Fitting a minibinder to a bacterial DUF4440 protein

Our target is a bacterial DUF4440 domain-containing protein, possibly just one domain of it. The site is one face of a helix, together with nearby loops and strands.

The target sequence: MTQVRQAIEEENAKFGEAVRQADGAAIAGLYTEDATLLPPDSDLIKGRGGIEAFWKGGLQMGIKEAVLTTVDLSGGGDLAYEIGKFALKIQPEGQEPIEQKGKYVVVWKKAPDAGWKLHVDIWNSGPAATQGR

Our starting binder, a helical protein of 85 residues: MKKKIKRVLSIIENLAKKLENGETDVEESIPMLLFLMSMVISYFPSPEMKKLYKKVFDLFLRKEVTKEELKEFYKSLRDIIEKEQ

Computed backbone of the complex, before any changes:
Amino acid sequence: MTQVRQAIEEENAKFGEAVRQADGAAIAGLYTEDATLLPPDSDLIKGRGGIEAFWKGGLQMGIKEAVLTTVDLSGGGDLAYEIGKFALKIQPEGQEPIEQKGKYVVVWKKAPDAGWKLHVDIWNSGPAATQGR
Amino acid sequence: MKKKIKRVLSIIENLAKKLENGETDVEESIPMLLFLMSMVISYFPSPEMKKLYKKVFDLFLRKEVTKEELKEFYKSLRDIIEKEQ
Repeated sequence: MTQVRQAIEEENAKFGEAVRQADGAAIAGLYTEDATLLPPDSDLIKGRGGIEAFWKGGLQMGIKEAVLTTVDLSGGGDLAYEIGKFALKIQPEGQEPIEQKGKYVVVWKKAPDAGWKLHVDIWNSGPAATQGR
Repeated sequence: MKKKIKRVLSIIENLAKKLENGETDVEESIPMLLFLMSMVISYFPSPEMKKLYKKVFDLFLRKEVTKEELKEFYKSLRDIIEKEQ
């Protein structure tokens, strides 16, 4: 599990880099071809093409940075599930920047020749970070 | 009025202006709007807002939307957010 966690954290770093490069195709490439995206209170977006369109929309809205932090990881064989937290920095044109935080579950699937890819991705907003601990 | 509401309304107005000015087209605008709705739905979870969100999701799947229809969608979204503050 330690090697799997490291590999998945490396894939999360690739996600963050693709966001910094504003590269929606690179983001979508981190998903399996038949992946499912589950935005908050939405129906399913199925397939890499729809996932690419969704994230390109977010990049055009001004996503500049995504930080993904693994909280818990489990699974076996070629399947893993990750519980994580995210922070998005968004700079809409002509507006003050926005930070959106939340949490996610990602089901990861390992392909023999391609490594770990996001297969199912569900998230929702977390509480506002107004209370320090 | 909360700062968050004002910020979301300002974002909506900017997106609508870009569409009107030809800086975006309908094809680009629908994914942007879907992302916006996914971001704000937790702040504005009324039945009216959820209905609009489902409508933009349907547009995301279908692709046959006029510029005028999308302008009316932006107006409806703004009106709901202003009413719920």

The target's helix presents F54 and M61 around the glycines G57 and G58. One loop runs from P39 to I45, another carries E93 and E96, and the strands supply I90, I98, Q100 and S125. Every structure and binding verdict here is computed, with nothing measured. Mutations are always in the binder, and we compare each variant with the parent, the best design so far.

We begin with F35->L/L36->F/M39->Q. In the parent, F35 lies against the target's F54, G58, M61 and I63, L36 touches its M61, and M39 meets its Q100. Introduced into the parent, these mutations produce a large predicted loss in binding. No reliable pose emerges. Shrinking F35 may leave a hydrophobic hollow underfilled, but we cannot separate the three changes.

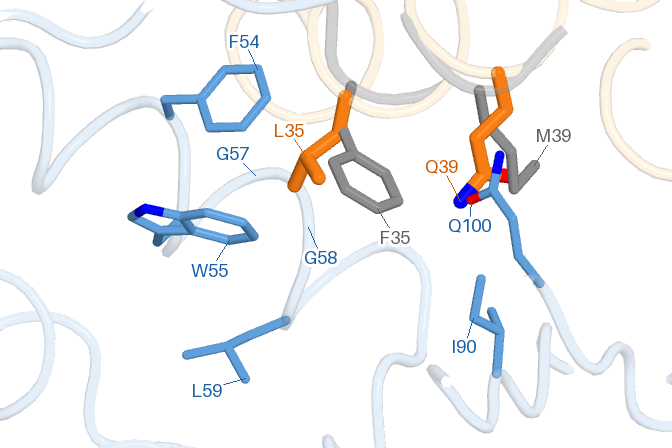
F35->L and M39->Q overlaid on the parent's pose near target F54, G58 and Q100, with old side chains gray, new ones orange and target residues blue. These views use one predicted model apiece and draw its polar contacts as dashes; the text goes by what most predictions agree on, which may be fewer bonds.

Take K18->L/F35->P/F60->L. Besides F35, this replaces K18, which forms a salt bridge with the target's E93, and F60, which rests on its I45, A53 and F54. Versus the parent, this variant is predicted to be much the weaker binder. It cannot be placed with confidence. Losing two aromatic rings and a charge pair could explain that, as could putting proline in a helix.

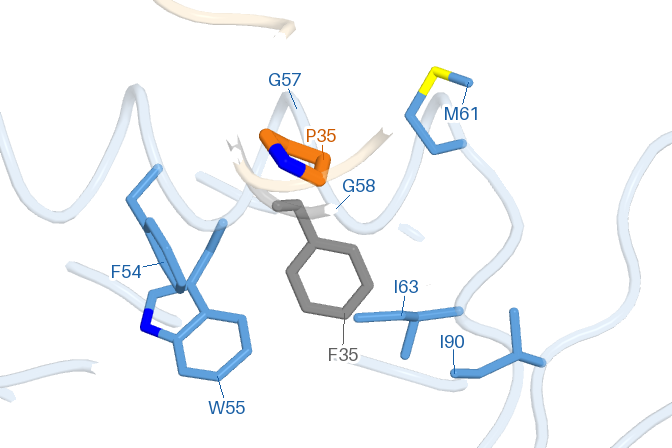
F35->P beside target F54, G58, M61 and I63.

Now S42->P alone, replacing a binder serine that hydrogen bonds to the target's S125. With this mutation, the binder is modelled to grip far worse. Proline only grazes S125, and although binder M39 reaches the target's I90, S38 and I41 lose contacts with the target's F54 and P40. Proline lacks a backbone amide hydrogen, so it plausibly distorts this stretch of the second helix.

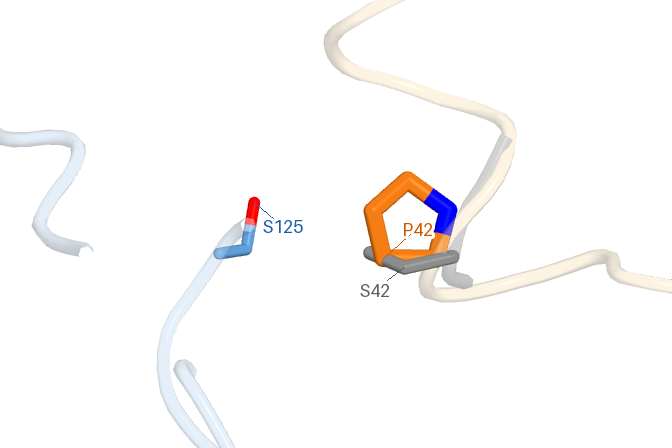
S42->P beside target S125.

In M32->S/L34->V, the original methionine spans the target's G57, Q60 and M61, and the leucine touches its F54. Introduced into the parent, the pair causes a steep drop in predicted binding. There is no dependable pose to inspect. Both replacements are shorter and less favorable in a helix, so either reach or helix stability could be suffering.

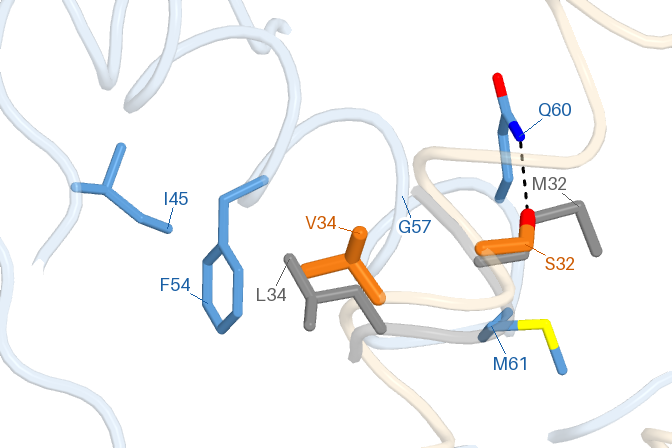
M32->S and L34->V near target F54, G57, Q60 and M61.

Next is M39->V/I41->V/F57->M. The parent's M39 contacts target Q100, I41 sits on target P40 and D41, and F57 covers target D43, L44 and I45. Versus the parent, this variant is probably the weaker binder in the model. Both valines barely reach the target, while M57 keeps the contacts with D43 and I45. Thinner packing around the valines may be the cost.

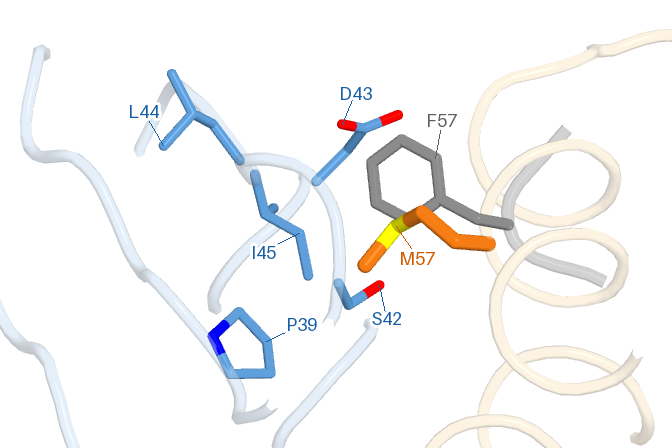
F57->M beside target D43, L44 and I45.

Here is F57->M by itself, replacing the same ring over the target's D43 to I45. With this mutation, the binder is predicted to grip better, and it becomes the parent. Methionine packs against D43 and I45 but lets go of L44, and binder I41 loses target P40. The contacts alone don't explain the gain, though a flexible chain may fit this loop more comfortably than a rigid ring. We can also infer that the valines, one or both, hurt the previous variant.

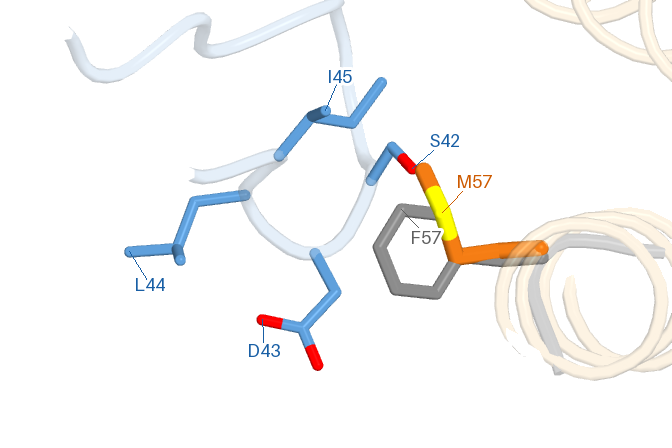
F57->M against the target loop from S42 to I45.

Consider R7->Q/K17->R/S38->T. In this parent, R7 leans on the target's I98, K17 has no steady partner, and S38 just brushes the target's P39, P40 and F54. Introduced into the parent, the trio produces a predicted gain in binding, and we carry all three forward. Q7 keeps I98 and hydrogen bonds to the backbone of target E96. T38 packs against F54, presumably through its extra methyl group. R17 makes no lasting contact, and binder I41 loses target D41. Either new interaction might help, but neither is isolated.

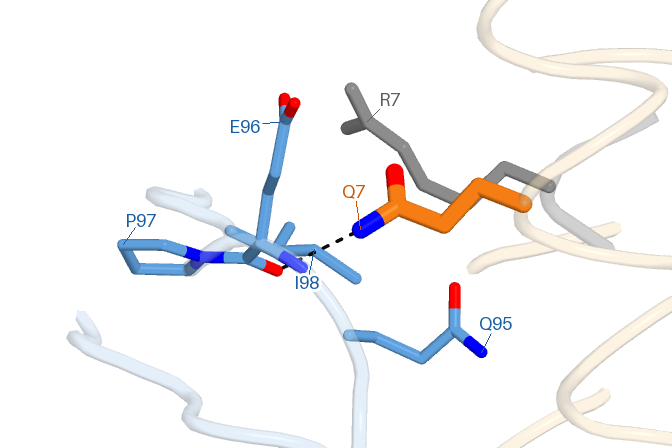
R7->Q beside target E96 and I98.

We turn to L15->F/S42->N. The binder's L15 touches target M61, and its S42 now only skims target Q100, S125 and A128. Versus the parent, this variant is expected to be the weaker binder. Yet F15 still meets M61, N42 hydrogen bonds to S125, and binder M39 adds contacts with target M61 and I98. These contacts leave the loss unexplained.

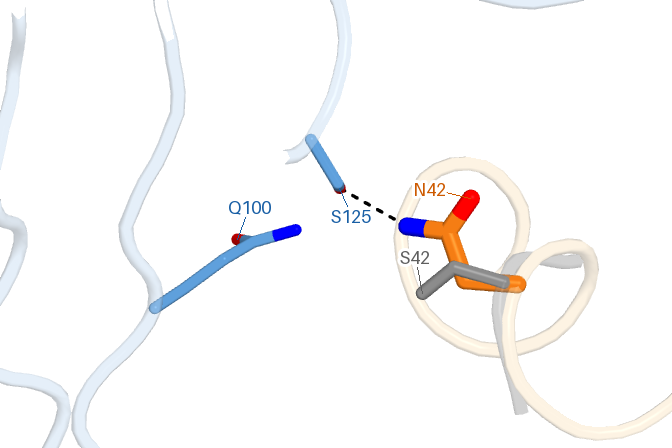
S42->N near target Q100 and S125.

K3->E/F60->L reverses a charge that has no steady target contact and replaces the ring lying on the target's I45, A53 and F54. With these mutations, the binder grips far worse in the prediction. No trustworthy pose is found. Both variants containing F60->L have now fared badly, which suggests that leucine covers this patch poorly, although it has never been tested alone.

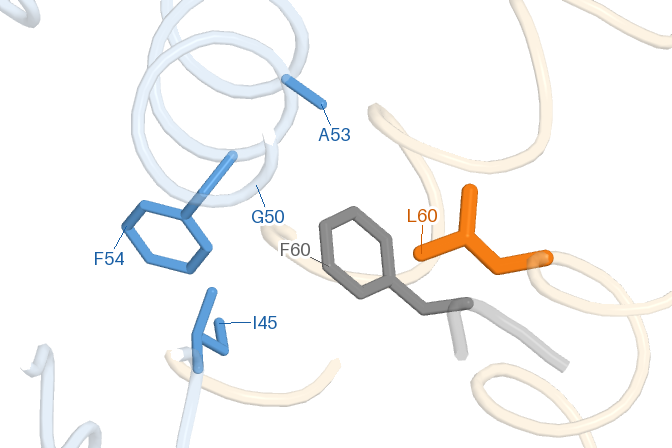
F60->L near target I45, G50, A53 and F54.

Now L36->F/K71->R. L36 contacts the target's M61, while K71, on the binder's fourth helix, has no regular partner on the target. Introduced into the parent, the pair improves computed binding, giving us a new parent. F36 packs on M61, and R71 still makes no steady contact. Aromatic rings pair well with methionine, so F36 is the likelier contributor. Its presence in our opening variant shows how companions can mask a potentially useful mutation.

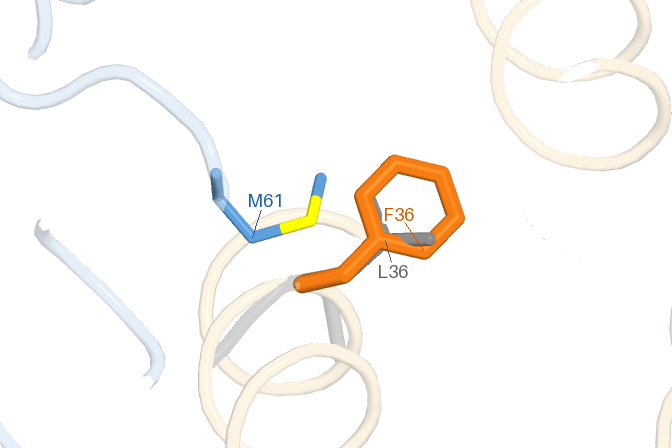
L36->F beside target M61.

In N14->Q/M57->L, we replace an asparagine that scarcely touches the target's E93 and the methionine on its D43 and I45. Versus the parent, this is probably the weaker binder, according to the model. Q14 gains a hydrogen bond to the E93 backbone, and L57 keeps both of methionine's partners. Branched leucine may fit less well, but the contacts give no clear reason.

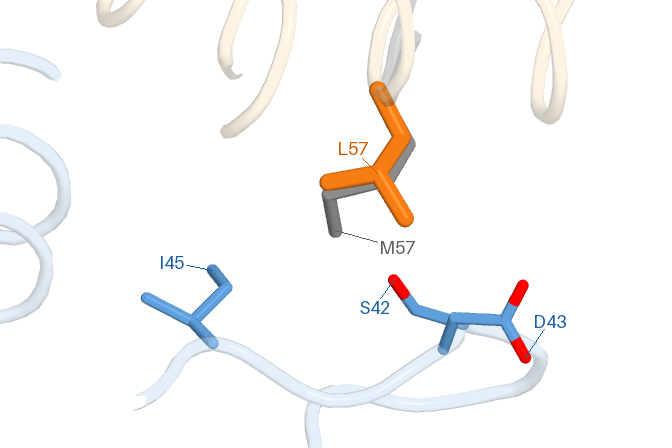
M57->L near target S42, D43 and I45.

Then comes M32->Q/V40->I. M32 lies across the target's G57, Q60 and M61, whereas V40 has no consistent target contact. With these mutations, the binder is predicted to grip about the same, so we keep the parent. Q32 preserves that packing and adds a hydrogen bond to Q60, while I40 remains unengaged. Glutamine is about as long as methionine, so reach may matter more here than hydrophobicity.

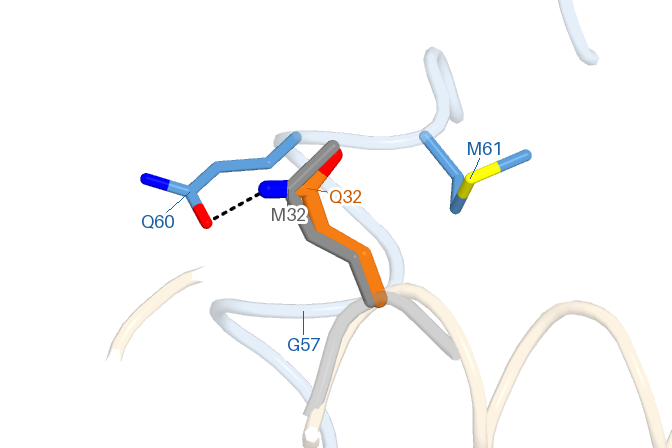
M32->Q beside target G57, Q60 and M61.

L34->A/M57->G trims the side chain on the target's F54 and removes the one on its D43 and I45. Introduced into the parent, the pair lowers predicted binding. A34 still touches F54, but G57 in the binder has no steady contact, and binder Y53 loses target P40. A few contacts appear elsewhere, apparently too little to offset the uncovered loop or glycine's tendency to loosen a helix.

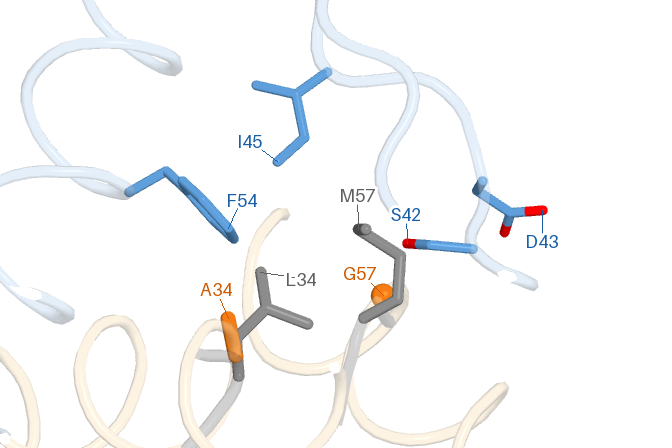
L34->A and M57->G near target D43, I45 and F54.

Take E28->L/M39->Y/M57->N. In the parent, E28 hydrogen bonds to target Q60, M39 packs against target I90 and Q100, and M57 covers target D43 and I45. Versus the parent, this variant is modelled as a far weaker binder. L28 touches Q60 without the bond, and Y39 trades I90 for I98. N57 leaves I45 and hydrogen bonds to the target's S42 and D43 backbone. Binder T38 gains bonds to Q100, but F60 loses target F54. The new polar contacts seem a poor exchange for hydrophobic packing.

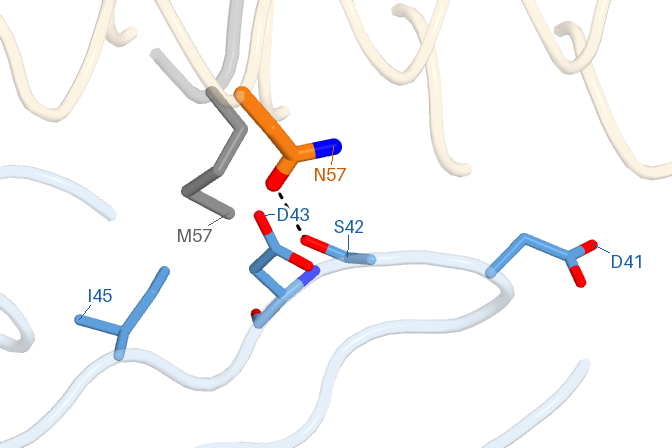
M57->N near target D41, S42, D43 and I45.

N14->G/M57->A shortens the residue grazing the target's E93 and the one resting on its D43 and I45. With these mutations, the binder is expected to grip much worse. G14 has no stable contact, and A57 merely brushes the target's S42. Leaving I45 less covered is a plausible cost, and glycine may also destabilize the first helix.

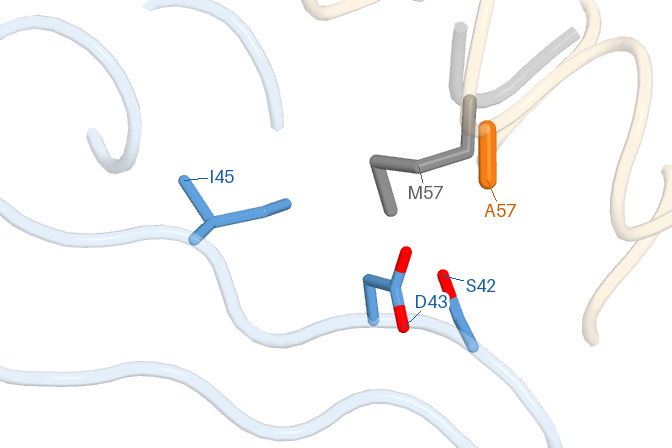
M57->A near target S42, D43 and I45.

In S10->L/L34->F/F60->Y, the original S10 hydrogen bonds to target Q95, L34 touches target F54, and F60 sits on target I45, A53 and F54. Introduced into the parent, these mutations produce a large loss in predicted binding. L10 touches Q95 without bonding, and F34 spreads onto the target's P39 and I45. Y60 keeps I45 but swaps its other packing for hydrogen bonds to the target backbone at G50 and F54. Binder M57 loses I45, which suggests that the bulkier residues crowd this patch.

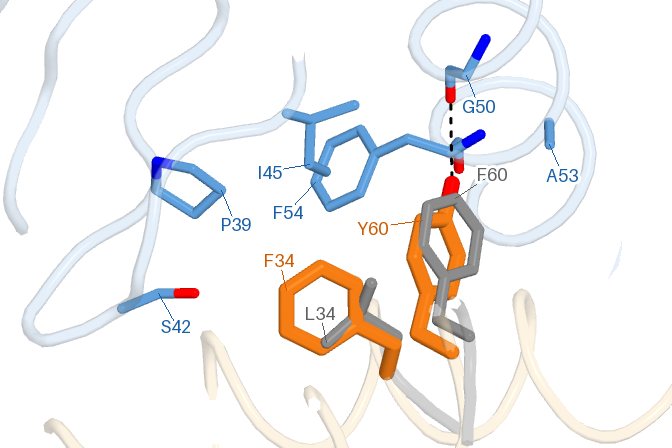
L34->F and F60->Y near target P39, I45, G50 and F54.

Our best design therefore carries R7->Q/K17->R/L36->F/S38->T/F57->M/K71->R. It has a confidently modelled interface and is predicted to bind far better than the start.

Its sequence: MKKKIKQVLSIIENLARKLENGETDVEESIPMLLFFMTMVISYFPSPEMKKLYKKVMDLFLRKEVTKEELREFYKSLRDIIEKEQ

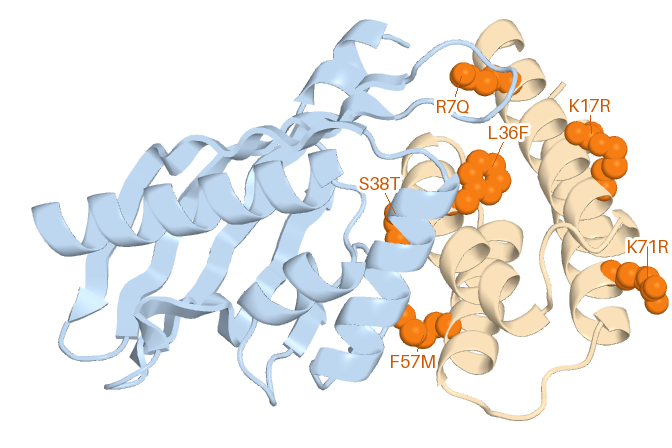
The final complex, with the target pale blue, the binder pale orange and side chains that differ from the start as orange spheres.

So what does this target want? The predictions favor hydrophobic cover for its helix and for I45. On the binder, that means phenylalanine at 35 and 60, with L34 and T38 around the target's F54, and L15 and F36 against its M61. Position 32 seems to need a long side chain, either methionine or glutamine. M39 reaches the target's I90 and Q100, and Y53 holds its loop from P40 to S42. At binder position 57, methionine beats phenylalanine in a direct comparison, and every other replacement appears only in variants predicted to be weaker.

Around the rim, the favored design uses polar side chains: Q7, S10, K18 and E28 pair with the target's E96 backbone, Q95, E93 and Q60, respectively. The predictions argue against proline at binder position 42 and, less directly because mutations came together, against helical glycines, shrinking the central side chains or crowding the target's I45. Above all, they warn against giving up hydrophobic packing for an extra hydrogen bond.